# Side-chain swaps in a minibinder against a Bradyrhizobium killer protein

The binder covers a largely helical face of the plasmid maintenance system killer protein from Bradyrhizobium, where alanines and larger hydrophobic residues lie among charged side chains and loops. The 87-residue minibinder meets this surface mainly with its first and fifth helices. All structures and changes in binding here are predictions, not measurements.

Target sequence: MRIGFSTAALARTFSEFDRLRRAFGDEMAYKLANRMAVLDAADTLALVPSMPPIGCRQLDGDARFGVMVAKTQRLVFCAVGANVRKRAVDLARVTEIEIEGVR

Starting binder: KISFIKMVYENVVKPLLKELKKLSKKKKEKIKKVLKENGIDEKLIKVVDDPSLGEEFFKYFVKTKDSKELIAFFVFKDILIKEIRHN

Co-folded model of the target and the binder:
Amino acid sequence: MRIGFSTAALARTFSEFDRLRRAFGDEMAYKLANRMAVLDAADTLALVPSMPPIGCRQLDGDARFGVMVAKTQRLVFCAVGANVRKRAVDLARVTEIEIEGVR
Amino acid sequence: KISFIKMVYENVVKPLLKELKKLSKKKKEKIKKVLKENGIDEKLIKVVDDPSLGEEFFKYFVKTKDSKELIAFFVFKDILIKEIRHN
Repeated sequence: MRIGFSTAALARTFSEFDRLRRAFGDEMAYKLANRMAVLDAADTLALVPSMPPIGCRQLDGDARFGVMVAKTQRLVFCAVGANVRKRAVDLARVTEIEIEGVR
Repeated sequence: KISFIKMVYENVVKPLLKELKKLSKKKKEKIKKVLKENGIDEKLIKVVDDPSLGEEFFKYFVKTKDSKELIAFFVFKDILIKEIRHN
């Protein structure tokens, strides 16, 4: 999918593996890089696995999603162009996402 | 434009395949059992015994832009790293 970032600072942090390591530590940097590669490889959000270890799920609110990066943490992103007034997002039609961070 | 697939290949996949070469037969058999229990495709499980297949599969999946196989490879890798570090 096409991947954007909510801020320029976030985009810079994710631009290189060494930046990920400095910002999040080695173990989290491995997880984040892996999850970004999954999102990059997936043509649509429907291809992103809902089962562990990826565990993609819709979060409450405005077409936001998260993939697992730790026991209690997710890489959070929104589906670009999704109808925010509908709870049902057609995952097969999502081709662009915007990364919001780790929560 | 950032290529996260290339980032993972250079920084994670290559080192992981080198670590596989160093593992004992006993450790490899334990890892293959866990991979089978997690539903990992048998062709990827063979990478545990022949790490050069891992590089060949990855290069092929990138060349063909096979999203499903790339995602399966990254799931395999995530489980594999966990098991290599689990002692």

Each mutant is built on and compared with the incumbent, the best design so far.

## F74T/D78L

The predicted interaction with the target suffers badly in the F74T/D78L variant. In the binder's fifth helix, Phe74 rests on target Ala37 and Val38, while Asp78 forms salt bridges with target Lys31 and Arg35. Threonine no longer reaches Ala37, and leucine cannot pair with a charge. Either loss could be responsible.

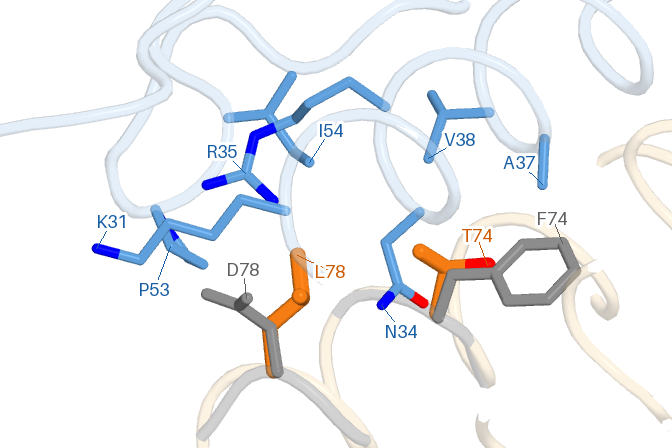
F74T/D78L near target Lys31, Arg35, Ala37 and Val38, with old side chains gray, new ones orange and target residues blue. Only one of the repeated predictions is pictured each time, with dashes for its possible hydrogen bonds; a bond that most other predictions lack is treated as absent in the text.

## F74W

With F74W engineered into the binder, the target is expected to find it a much looser partner. Tryptophan still touches target Ala37 and Val38, but the backbone hydrogen bond to target Asn34 disappears and the binder's first helix loses contacts. The larger ring may disturb how both helices sit.

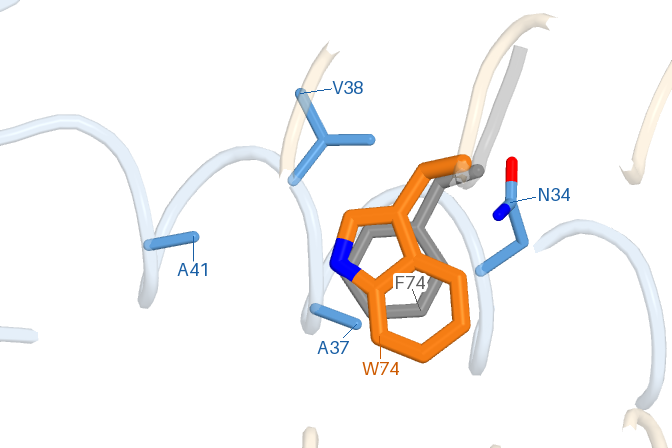
F74W beside target Asn34, Ala37 and Val38.

## L70F

The computed affinity with L70F trails the incumbent's by a wide margin. This fifth-helix position lies against target Ala41 with either side chain. The ring finds no new partner, and backbone hydrogen bonds to target Asn34 and Asp40 are lost, suggesting too little room for it.

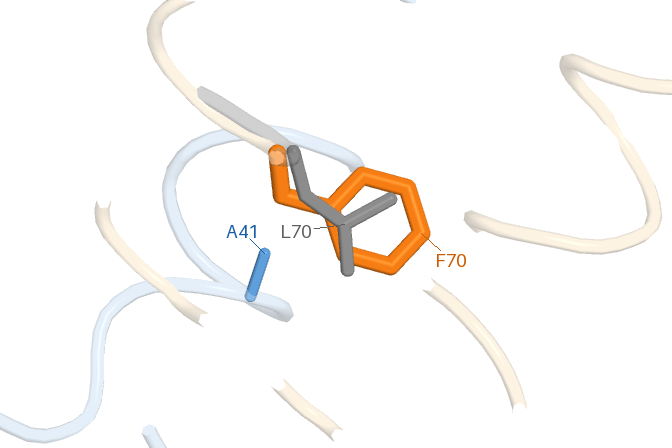
L70F against target Ala41.

## F4I

F4I seems inconsequential for predicted binding. At the start of the binder's first helix, Phe4 touches target Ile3, Phe5, Phe14, Met36, Ala37 and Asp40. Isoleucine keeps only Met36 and Asp40, although binder Met7 picks up target Leu20. The ring's broad reach is apparently dispensable, and the starting design stays.

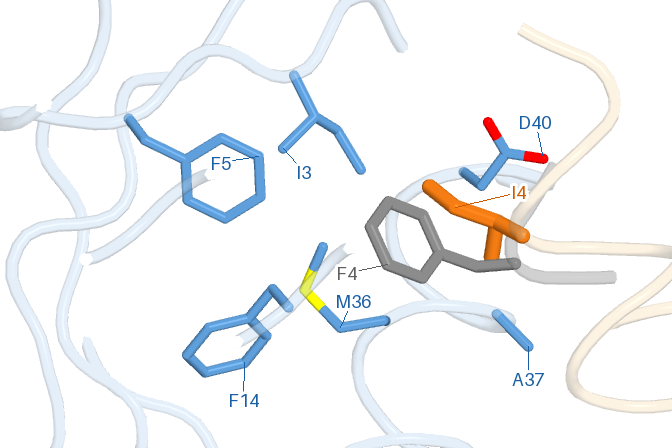
F4I among target Ile3, Phe5, Phe14, Met36, Ala37 and Asp40.

## F4Y

The modelled interaction benefits from F4Y. Tyrosine stays against target Met36 and Ala37, keeps the backbone hydrogen bond to target Asp40, and adds a hydrogen bond to the backbone of target Phe14. That polar anchor, offered by the new hydroxyl, plausibly explains the gain. This mutant becomes the incumbent.

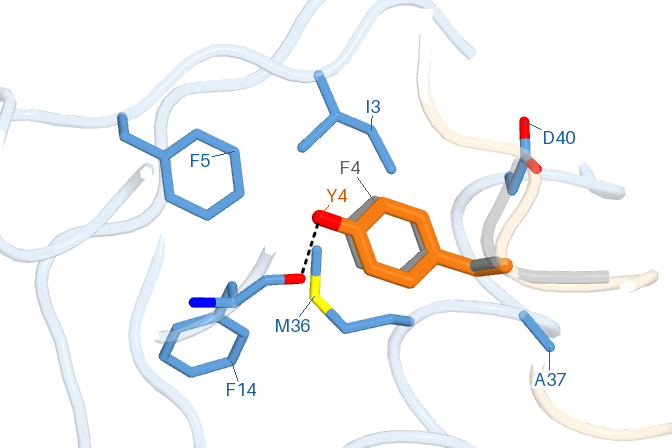
F4Y near target Phe14, Met36, Ala37 and Asp40.

## I71V

Given I71V, the binder is predicted to be a looser partner. Its fifth-helix Ile71 sits among target Val38, Ala42, Leu47 and Pro49. Valine, one carbon shorter, picks up target Ala41 but loses Val38 and Leu47, probably leaving this hydrophobic hollow underfilled.

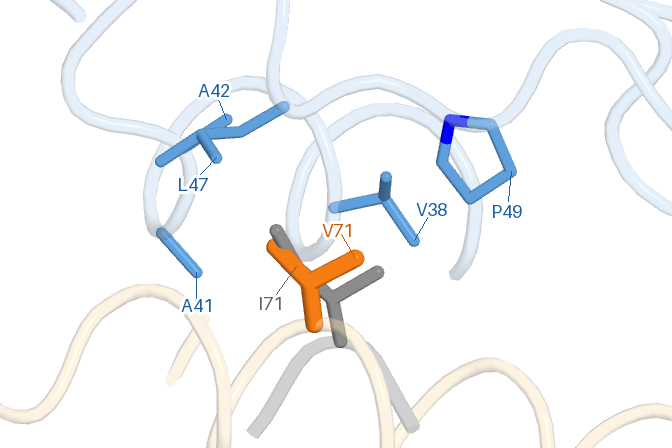
I71V among target Val38, Ala41, Ala42, Leu47 and Pro49.

## S3Y/S67A

The expected affinity of S3Y/S67A falls below the incumbent's. In the binder's opening loop, Ser3 only grazes target Asp40, whereas tyrosine hydrogen-bonds to the backbone of target Ser15 and Glu16. In the fifth helix, alanine gives up Ser67's hydrogen bonds to target Asp43 and the Ala41 backbone. That loss may outweigh the gain, but neither swap is tested alone.

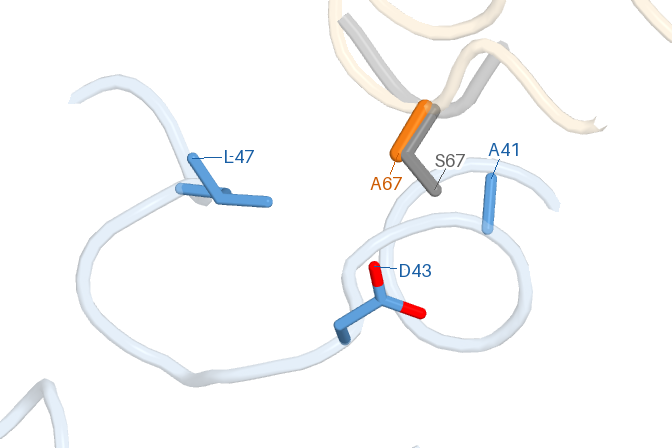
S67A beside target Ala41, Asp43 and Leu47.

## Y4W/V8L

Placed in the incumbent, Y4W/V8L appears unfavorable to computed binding. Tryptophan reaches target Leu20 and Ala33 but lacks Tyr4's hydrogen bonds. One turn along the binder helix, leucine adds target Asn34 to Val8's contacts with Ala33 and Ala37. Neighboring binder residues lose target Ser15, Glu16 and Phe17, so the combined bulk may displace the helix.

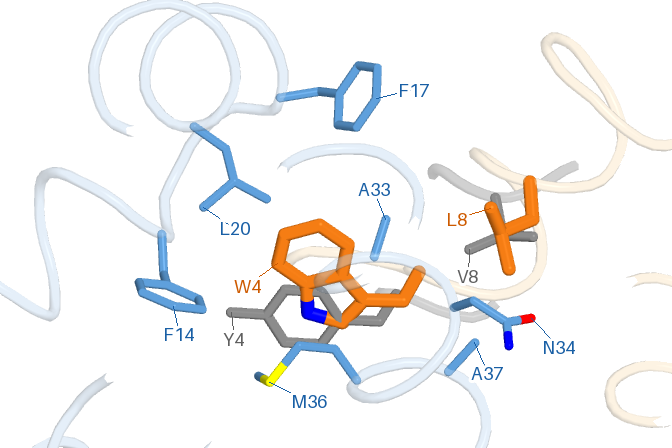
Y4W/V8L near target Phe14, Leu20, Ala33, Asn34 and Ala37.

## I5H

The predicted interaction suffers with I5H. Ile5, in the binder's first helix, covers target Ala41, while histidine finds no lasting contact. Binder Val8 also leaves target Ala37. A polar ring seems a poor match for this small nonpolar patch.

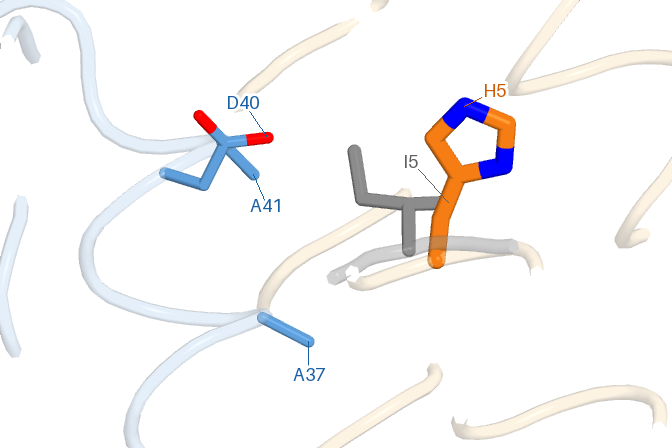
I5H near target Ala37, Asp40 and Ala41.

## S67D

If S67D is introduced, the target is expected to find the binder a far looser partner. Aspartate hydrogen-bonds to the backbone of target Asp43, but it loses serine's bonds to that residue's side chain and to the target Ala41 backbone. It also puts two negative charges close together, and repulsion is a likely contributor.

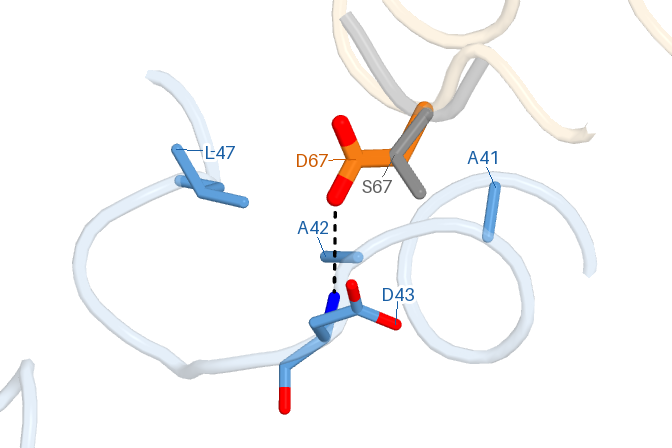
S67D near target Ala41, Ala42, Asp43 and Leu47.

## I81Q/K82S

The computed affinity conferred by I81Q/K82S exceeds the incumbent's. Late in the binder's fifth helix, neither Ile81 nor Lys82 holds a steady contact. Glutamine now lies against target Tyr30, and serine brushes target Lys31. The added packing could help, as could removing a positive charge near Lys31, and the credit cannot be divided. Both swaps join F4Y in the incumbent.

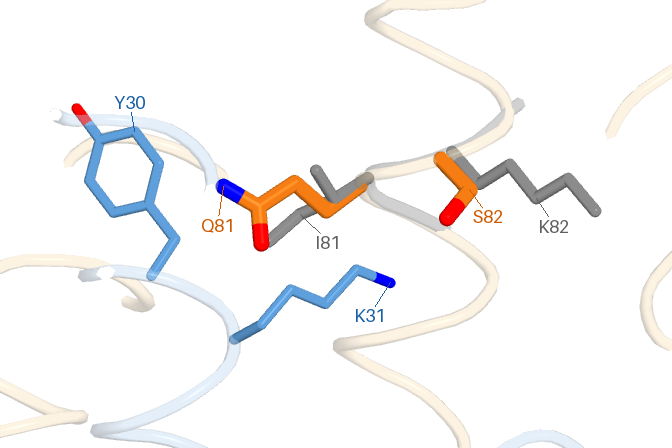
I81Q/K82S beside target Tyr30 and Lys31.

## M7F/V12I

M7F/V12I looks unfavorable to predicted binding. In the binder's first helix, Met7, Asn11 and Val12 all touch target Phe17. Phenylalanine keeps that contact and trades target Glu16 for Ala33, but Ile12 retains only target Tyr30, and Asn11 also leaves Phe17. The larger pair may spoil the fit around that ring.

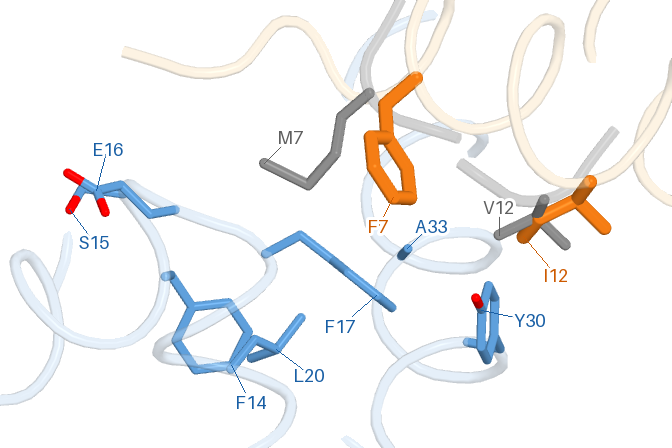
M7F/V12I around target Glu16, Phe17, Tyr30 and Ala33.

## I5V

The modelled interaction is essentially unaffected by I5V. Valine keeps isoleucine's packing against target Asp40 and Ala41 and adds a backbone hydrogen bond to Asp40. A smaller branched hydrophobe appears sufficient, and the incumbent keeps Ile5.

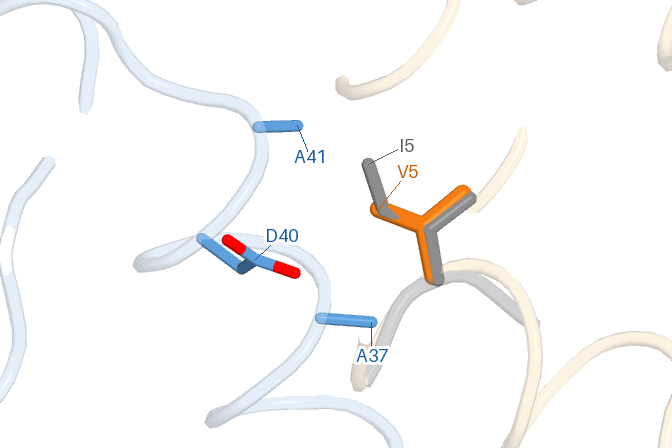
I5V near target Ala37, Asp40 and Ala41.

## S3N

With S3N, the binder is predicted to remain much the same partner. Asparagine, like serine, only skims target Asp40 from the binder's opening loop, which fits a position at the interface's edge. Ser3 stays.

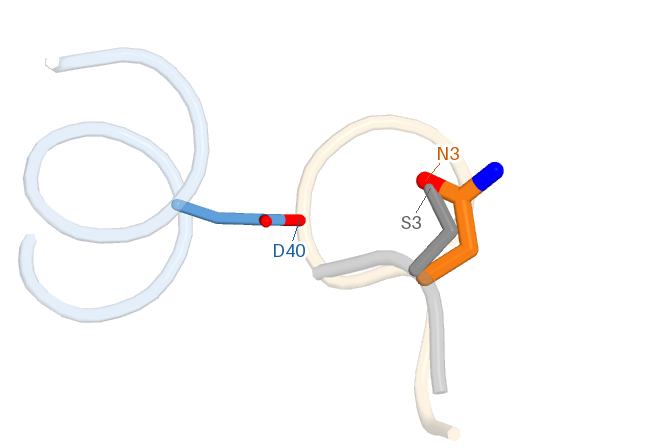
S3N beside target Asp40.

## Y4M/Q81V

The expected affinity of Y4M/Q81V lags far behind the incumbent's. Methionine lacks the hydroxyl that binder Tyr4 offers the target Phe14 backbone, and valine is shorter than the glutamine that reaches target Tyr30. The mutant cannot be placed reliably on the target, so no new contacts explain the drop, and neither swap can be singled out.

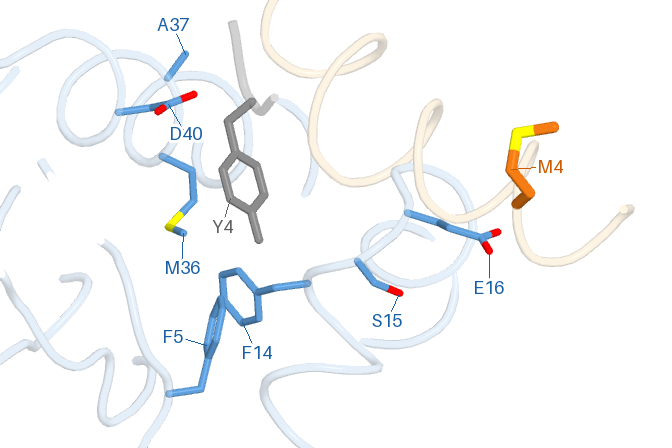
Y4M, laid onto the earlier design's pose, near target Phe14, Met36, Ala37 and Asp40.

## V8G

V8G seems to make little difference to computed binding. Binder Val8 covers target Ala33 and Ala37, whereas glycine hardly reaches Ala33, and binder Tyr4 and Val12 shed contacts too. Glycine also tends to destabilize helices. The contacts do not explain this tolerance, and Val8 is retained.

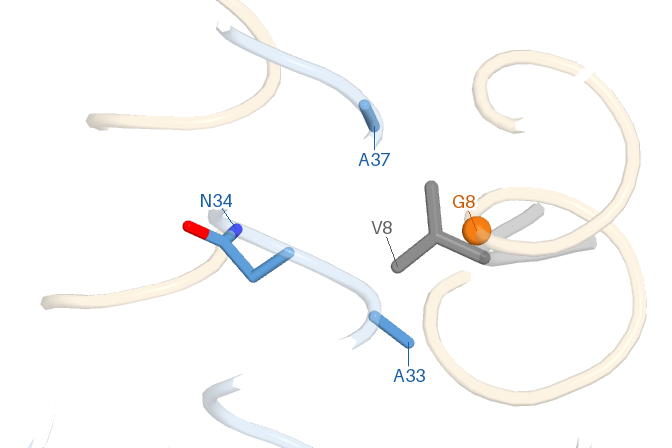
V8G facing target Ala33, Asn34 and Ala37.

## Q81I/R85N

The predicted interaction suffers in the Q81I/R85N variant. At the end of the incumbent's fifth helix, Gln81 touches target Tyr30 and Arg85 forms a salt bridge with target Glu27. Neither replacement keeps a steady contact. Losing reach, charge or both probably loosens this end of the helix.

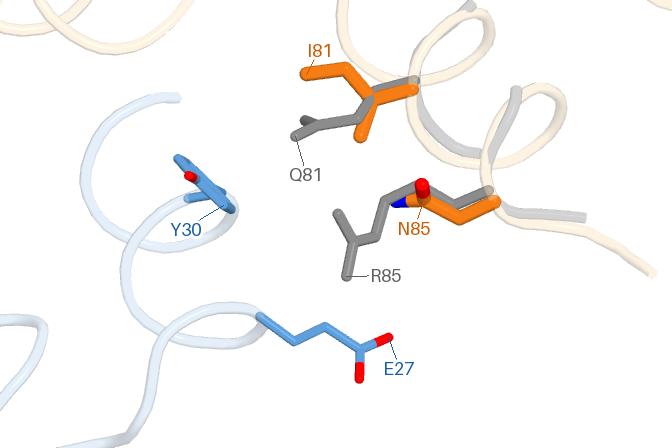
Q81I/R85N near target Glu27 and Tyr30.

## The resulting design

The best design carries F4Y/I81Q/K82S. It is predicted to bind better than the starting binder, with a confidently modelled interface.

Final binder: KISYIKMVYENVVKPLLKELKKLSKKKKEKIKKVLKENGIDEKLIKVVDDPSLGEEFFKYFVKTKDSKELIAFFVFKDILQSEIRHN

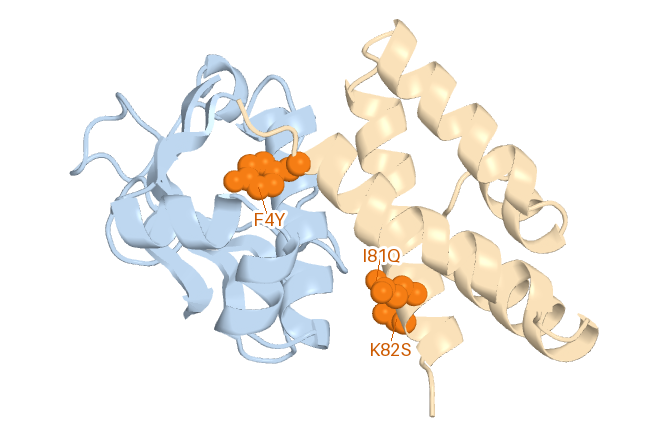
The final complex, with the target pale blue, the binder pale orange and side chains that differ from the start as orange spheres.

## What the target wants from a binder

The predictions favor closely sized hydrophobic side chains over target Ala37, Val38, Ala41 and Leu47. In the binder, that means leucine at 70, isoleucine at 71, phenylalanine at 74, and isoleucine or valine at 5. Tyrosine is preferred at binder position 4, where it both packs and hydrogen-bonds to the target Phe14 backbone.

Around this core, the models favor polar partners. Binder Ser67 suits the site beside target Asp43. Binder Asp78 meets target Lys31 and Arg35, Gln81 (introduced with Ser82) meets target Tyr30, and Arg85 meets target Glu27, although the evidence for these comes only from paired swaps. Binder position 3 tolerates asparagine and position 8 tolerates glycine.

The predictions argue most strongly against extra bulk at binder positions 70 and 74 and a negative charge at 67. They also disfavor shortening 71, putting histidine at 5, and enlarging 4 and 8, or 7 and 12, together.